Mutating a nanobody against Methyltransf_11

The target is Methyltransf_11 from Planctomycetia, possibly a single domain of the protein: MVAQLLLNLGGEGEIPGVINQQGQWVLAPGWRCSRDGRTFQDLVNDGHVFIICMNTQLPFPDASVDVVYTNGVPIDRNSLLGPGVQSSEIKRILKSGGLWIADYGAVTWTKP

The starting nanobody, numbered sequentially like the target: EVQLVESGGGLVQAGGSLRLSCVASGINVKKLNAAWYRQPPGNERDWVATIILEFTLYADSVKGRFTVSRDNAKNTLYLQMNSLEPEDTATYYCWDLTRNIWGQGTLVTVSS

Folding the sequences together gives this model.
Amino acid sequence: MVAQLLLNLGGEGEIPGVINQQGQWVLAPGWRCSRDGRTFQDLVNDGHVFIICMNTQLPFPDASVDVVYTNGVPIDRNSLLGPGVQSSEIKRILKSGGLWIADYGAVTWTKP
Amino acid sequence: EVQLVESGGGLVQAGGSLRLSCVASGINVKKLNAAWYRQPPGNERDWVATIILEFTLYADSVKGRFTVSRDNAKNTLYLQMNSLEPEDTATYYCWDLTRNIWGQGTLVTVSS
Repeated sequence: MVAQLLLNLGGEGEIPGVINQQGQWVLAPGWRCSRDGRTFQDLVNDGHVFIICMNTQLPFPDASVDVVYTNGVPIDRNSLLGPGVQSSEIKRILKSGGLWIADYGAVTWTKP
Repeated sequence: EVQLVESGGGLVQAGGSLRLSCVASGINVKKLNAAWYRQPPGNERDWVATIILEFTLYADSVKGRFTVSRDNAKNTLYLQMNSLEPEDTATYYCWDLTRNIWGQGTLVTVSS
């Protein structure tokens, strides 16, 4: 069995075993995790895996990711920090049969 | 302080091979989640490859020709480039995806 590639867009370490994607804003000195106020460095030091990249160009090829999570993040709209997560990028990077699990599990979409 | 230094660029004939190195300091390369990008002359940076945890992912334009690997003993990330084409001519950068830190780049010129 090969390991599943699990990506949490805008993640803060709330889901075990995922790669958390964030924008460059988490590197600002005043940024704090919304759950508990930890700094970005604290989250990295605690063992959470992060990548910093733009929502509009995720560094993944087409059909390469098994599961994408989005929990409480802007989708297909701008935020105060920049463009939100793009559903087109989610659909692009998911494998056929891959899952988009939104809103802490309330909504699941399976890519055809 | 994390620093990345690329080397191994140079002039190579089309069809040839070259191995680029990205020497990391301030972090163990085992824990480095990174990407290779390239900037062709007069153009913007293009994504080439990503290594996150045990996953290696490649842009379609280089898949099958380029390979990323870690050398834990030398604390170095490699980009092995085979079957080089003139279109591969660029300055190649390694990028720490977690800390948004770039190396200074190494120039690869592929001649026909």

Every structure and effect on binding described here comes from computation, not from a laboratory measurement.

Trial 1 makes I52→V in the binder's CDR2, where isoleucine rests against target I19, I51 and F60. Would the model have it bind better or worse?

Prediction: Much better. Valine keeps I19 and I51 and lets go of F60. One carbon fewer may let it settle more comfortably among these hydrophobic side chains. This variant becomes the current lead.

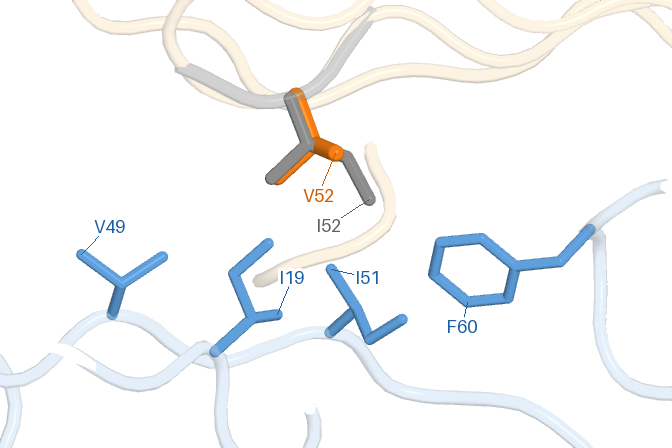
I52→V beside target I19, V49, I51 and F60, with the old side chain gray, the new one orange and target residues blue. Throughout, dashed lines are the polar contacts of just the one model drawn; the text counts only contacts that most of the models share.

Trial 2 makes T98→F in CDR3, where threonine hydrogen-bonds to the backbone of target F50. Is the variant predicted to bind worse than the current lead?

Prediction: Yes, far worse. No reliable complex emerges. Phenylalanine has no hydroxyl to offer and adds a bulky ring, and either could be responsible. T98 stays.

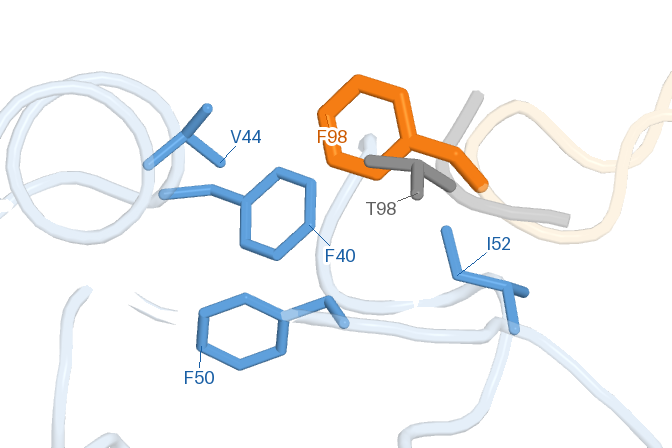
T98→F with target F40, V44, F50 and I52.

Trial 3 makes V52→L, replacing the valine that touches target I19 and I51. Should we expect an improvement over the current lead?

Prediction: No, a setback. Leucine keeps both contacts and reaches target F60, as isoleucine did. Both longer residues trail valine, suggesting that the extra reach crowds the site. V52 stays.

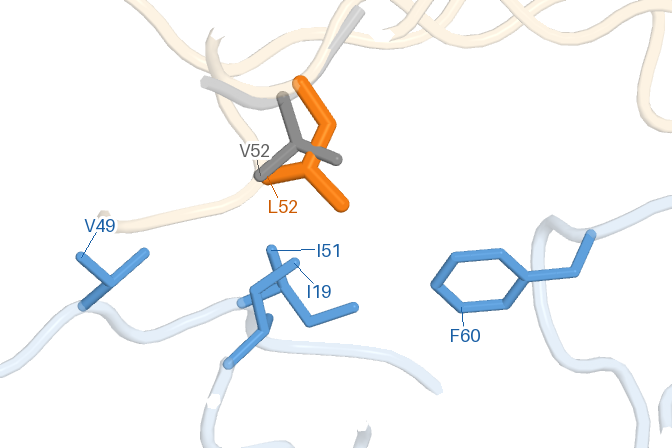
V52→L with target I19, V49, I51 and F60.

Trial 4 makes L97→V in CDR3. The leucine lies against target I51, and its backbone hydrogen-bonds to that of target I52. Is the computed result a stronger binder, a weaker binder or no change?

Prediction: A much weaker binder, with no dependable placement on the target. Valine is shorter and branches next to the backbone, so it may fit poorly against target I51. L97 stays.

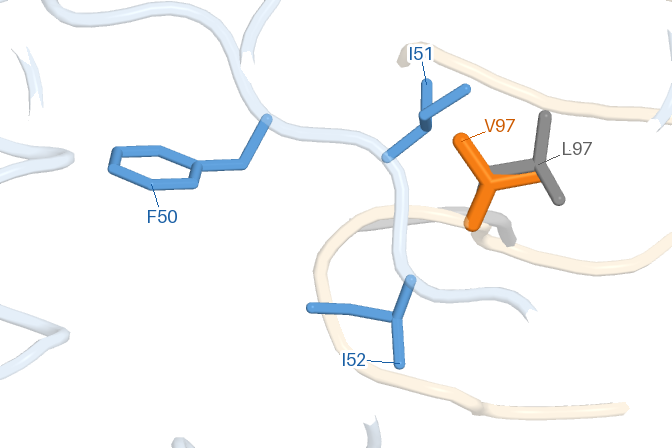
L97→V with target F50, I51 and I52.

Trial 5 makes L53→Y in CDR2, where leucine contacts target I19 and V49. Is the modelled binder likely to become stickier?

Prediction: No, likely far less sticky. The model cannot place it with confidence. A large ring with a polar tip may be ill suited to these two aliphatic partners. L53 stays.

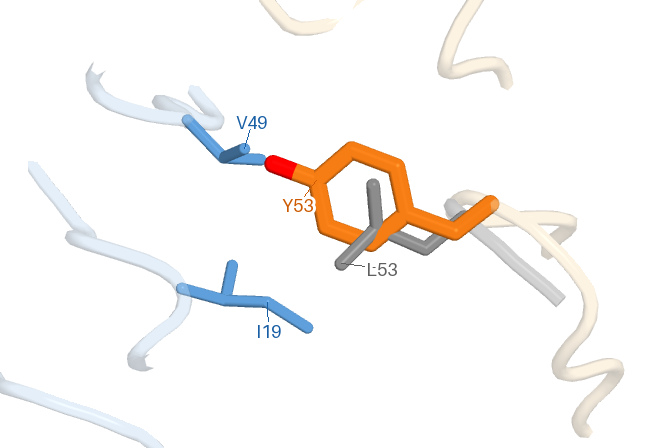
L53→Y laid onto the earlier design's pose, with target I19 and V49.

Trial 6 makes V52→A, at the binder's contact with target I19 and I51. Is the effect on predicted affinity positive, negative or null?

Prediction: Strongly negative, and the binding arrangement becomes uncertain. Alanine probably leaves a gap where isoleucine and leucine were a little too large. The current lead keeps valine.

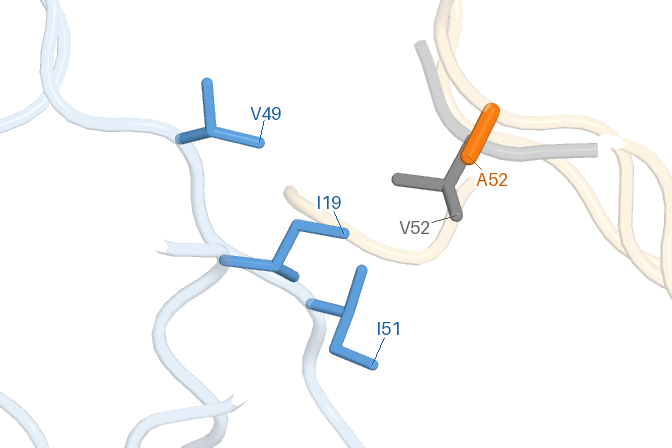
V52→A laid onto the earlier design's pose, with target I19, V49 and I51.

Trial 7 makes F55→Y in CDR2, where the ring rests on target A3, Q4 and L5. Should we expect better or worse binding?

Prediction: Far worse. Tyrosine touches target V2, A3 and L5 and gains hydrogen bonds to the backbone of A3 and Q4, so the contacts do not explain the loss. New hydrogen bonds need not pay off, since polar groups give up water to form them. F55 stays.

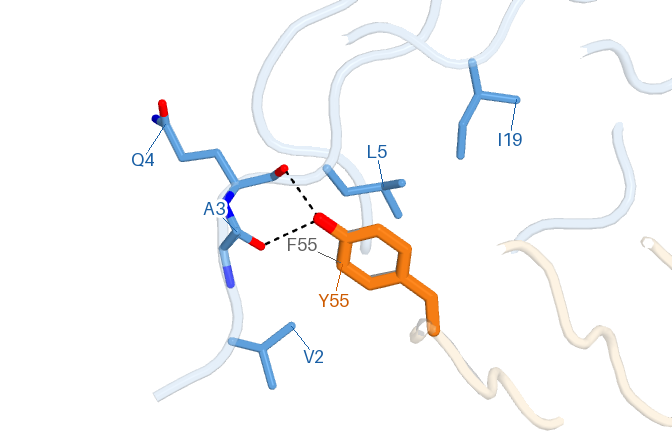
F55→Y with target V2, A3, Q4, L5 and I19.

Trial 8 makes L97→I, at the leucine that meets target I51 and pairs with the backbone of target I52. Does the model make this a worse binder than the current lead?

Prediction: Yes, much worse, without a convincing complex. Isoleucine matches leucine in size but branches like valine, which suggests that shape matters here. L97 stays.

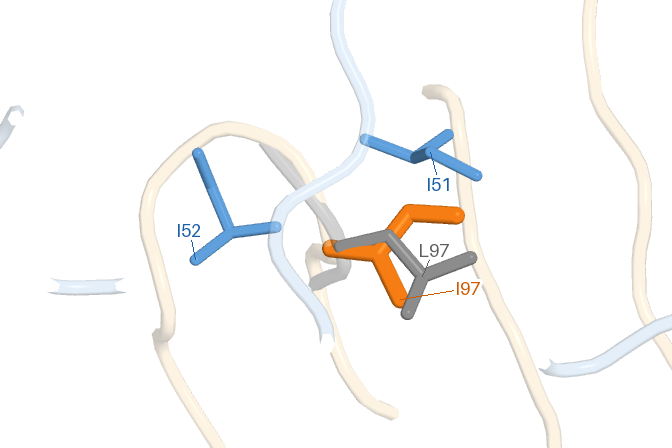
L97→I with target I51 and I52.

Trial 9 makes N33→W in CDR1, where asparagine only grazes target V49, F50 and I51. Would adopting it improve our predicted hit?

Prediction: No, a large setback. No trustworthy arrangement is found. Tryptophan may not fit, or asparagine may do something that its light contacts conceal. N33 stays.

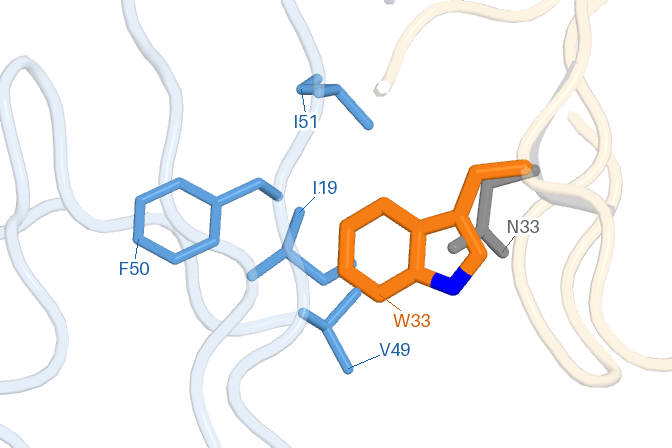
N33→W laid onto the earlier design's pose, with target I19, V49, F50 and I51.

Trial 10 makes N33→L, at the same asparagine beside target V49, F50 and I51. Where does the model sort it: stronger, weaker or unchanged?

Prediction: Much weaker, again with an uncertain complex. Leucine is close to asparagine in size, so bulk alone is an unlikely explanation, and the polar amide may matter. N33 stays.

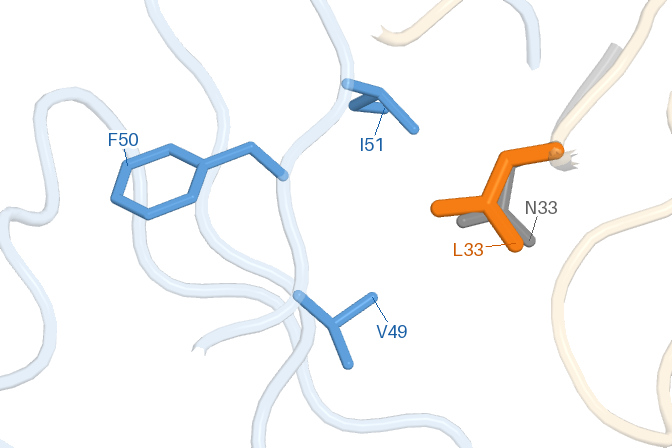
N33→L with target V49, F50 and I51.

Trial 11 makes F55→M, replacing the binder's ring on target A3, Q4 and L5. Is a stickier binder expected?

Prediction: No, one far less sticky, which the model cannot position reliably. Methionine is hydrophobic but flexible. Taken with the tyrosine result, this suggests the site prefers a flat, wholly nonpolar ring. F55 stays.

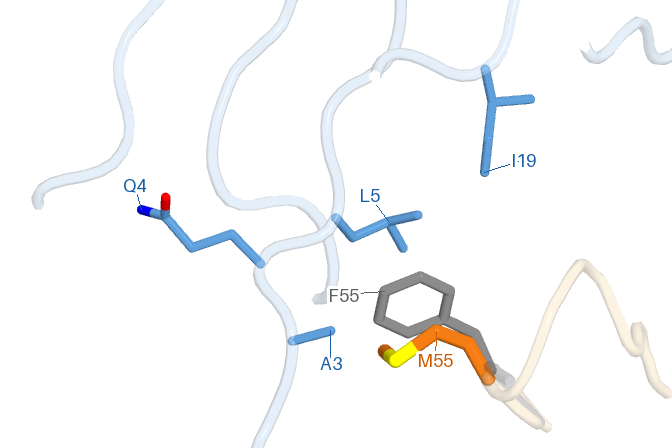
F55→M with target A3, Q4, L5 and I19.

Trial 12 makes N33→G, removing the side chain that brushes target V49, F50 and I51. Is the computed effect on affinity positive, negative or null?

Prediction: Strongly negative, with no credible complex. Larger, similar-sized and smaller replacements all lose badly. Asparagine may help shape the binder's loops, though its target contacts cannot tell us. N33 stays.

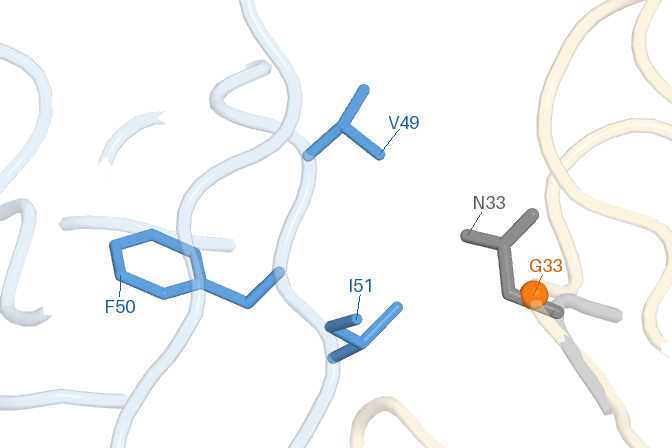
N33→G with target V49, F50 and I51.

Trial 13 makes L97→F, where the binder's leucine lies on target I51 and bonds to the backbone of target I52. Would modelled binding be better or worse?

Prediction: Far worse, and the placement is unreliable. The ring may be too broad to let the two backbones pair. L97 stays.

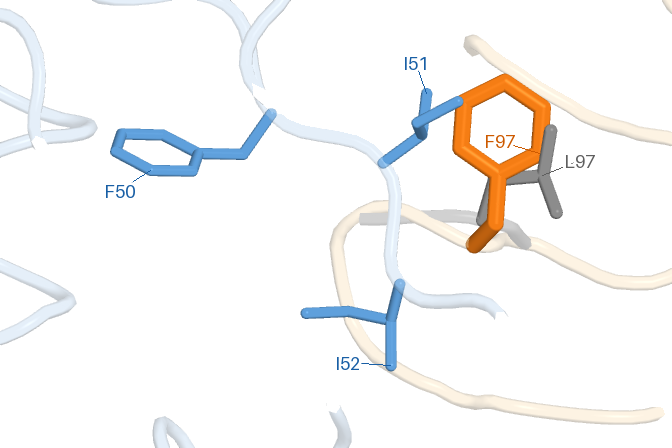
L97→F laid onto the earlier design's pose, with target F50, I51 and I52.

Trial 14 makes L97→W, at the same contact with target I51 and I52. Is it expected to bind worse than the current lead?

Prediction: Yes, far worse, with no well-defined complex. Valine, isoleucine and both aromatics fare poorly, so this spot seems to need leucine's particular shape, beyond hydrophobicity alone. L97 stays.

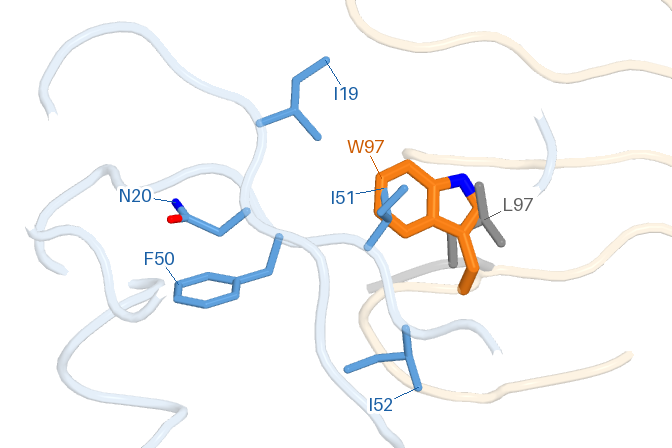
L97→W laid onto the earlier design's pose, with target I19, N20, F50, I51 and I52.

Trial 15 makes T50→A in CDR2, where threonine hydrogen-bonds to the backbone of target P59. Would the swap be a predicted improvement?

Prediction: No, a large setback. Alanine only skims P59, and binder L57 loses its contact with target L5. The missing hydroxyl, and the bond it made, is the likeliest cause. T50 stays.

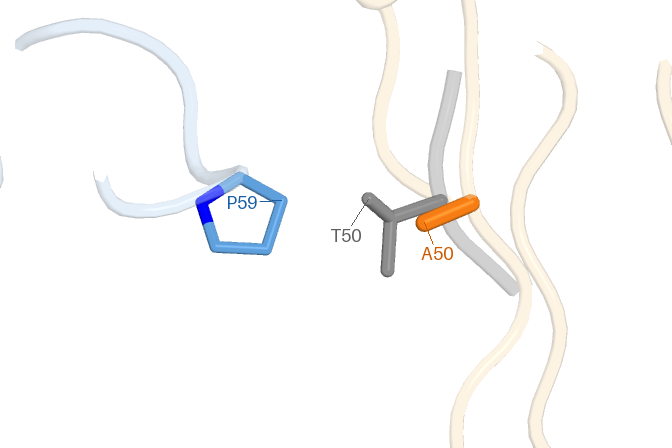
T50→A with target P59.

Trial 16 makes Y58→V in CDR2, where tyrosine has only glancing contact with target P61. Is the modelled binder stronger, weaker or unchanged?

Prediction: Stronger. Valine touches P61 just as lightly, so the contacts do not account for the gain. It may act indirectly, perhaps by steadying the stretch that carries binder F55 and L57. This variant becomes the current lead.

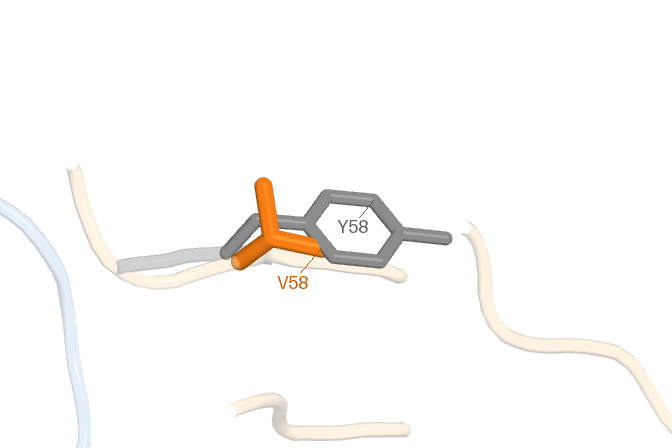
Y58→V, with no target residue close enough to be drawn.

The best design overall carries I52→V and Y58→V, and has a confidently modelled interface with far better predicted binding than the start: EVQLVESGGGLVQAGGSLRLSCVASGINVKKLNAAWYRQPPGNERDWVATIVLEFTLVADSVKGRFTVSRDNAKNTLYLQMNSLEPEDTATYYCWDLTRNIWGQGTLVTVSS

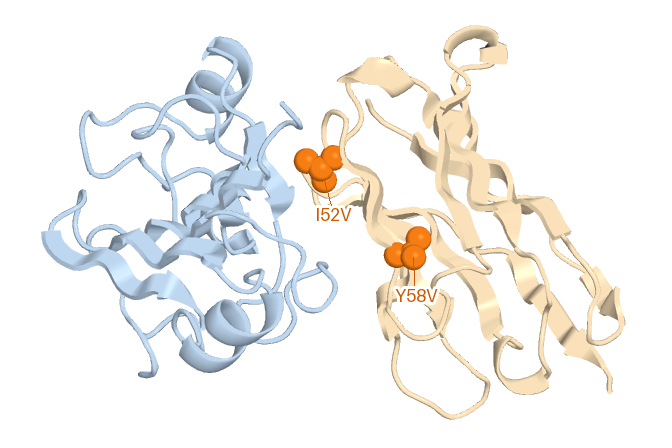
The final complex, with the target pale blue, the binder pale orange and the side chains that differ from the start as orange spheres.

What does this target want from a binder? The predictions favor closely fitted hydrophobic side chains on its strand residues: binder V52 against target I19 and I51, L53 against I19 and V49, L97 against I51, and the ring of F55 over A3, Q4 and L5. Binder W47 and L57 cover the target loop around F60 and P61, though neither was varied.

They also favor keeping hydrogen bonds to the target's backbone, from binder T50 to P59, from T98 to F50, and from the backbone of L97 to I52. In the final model, binder N100 also hydrogen-bonds to target Q24 and touches target I52, while binder D60 sits near the like-charged target D62, an untested possible repulsion.

Away from the main contacts, the predictions prefer asparagine at binder position 33 and valine over tyrosine at 58. They argue against going larger or smaller than valine at 52, against the aromatic replacements tried at 53, 97 and 98, and against losing either threonine's hydroxyl. Even conservative mutations such as F55→Y and L97→I carry a heavy predicted cost.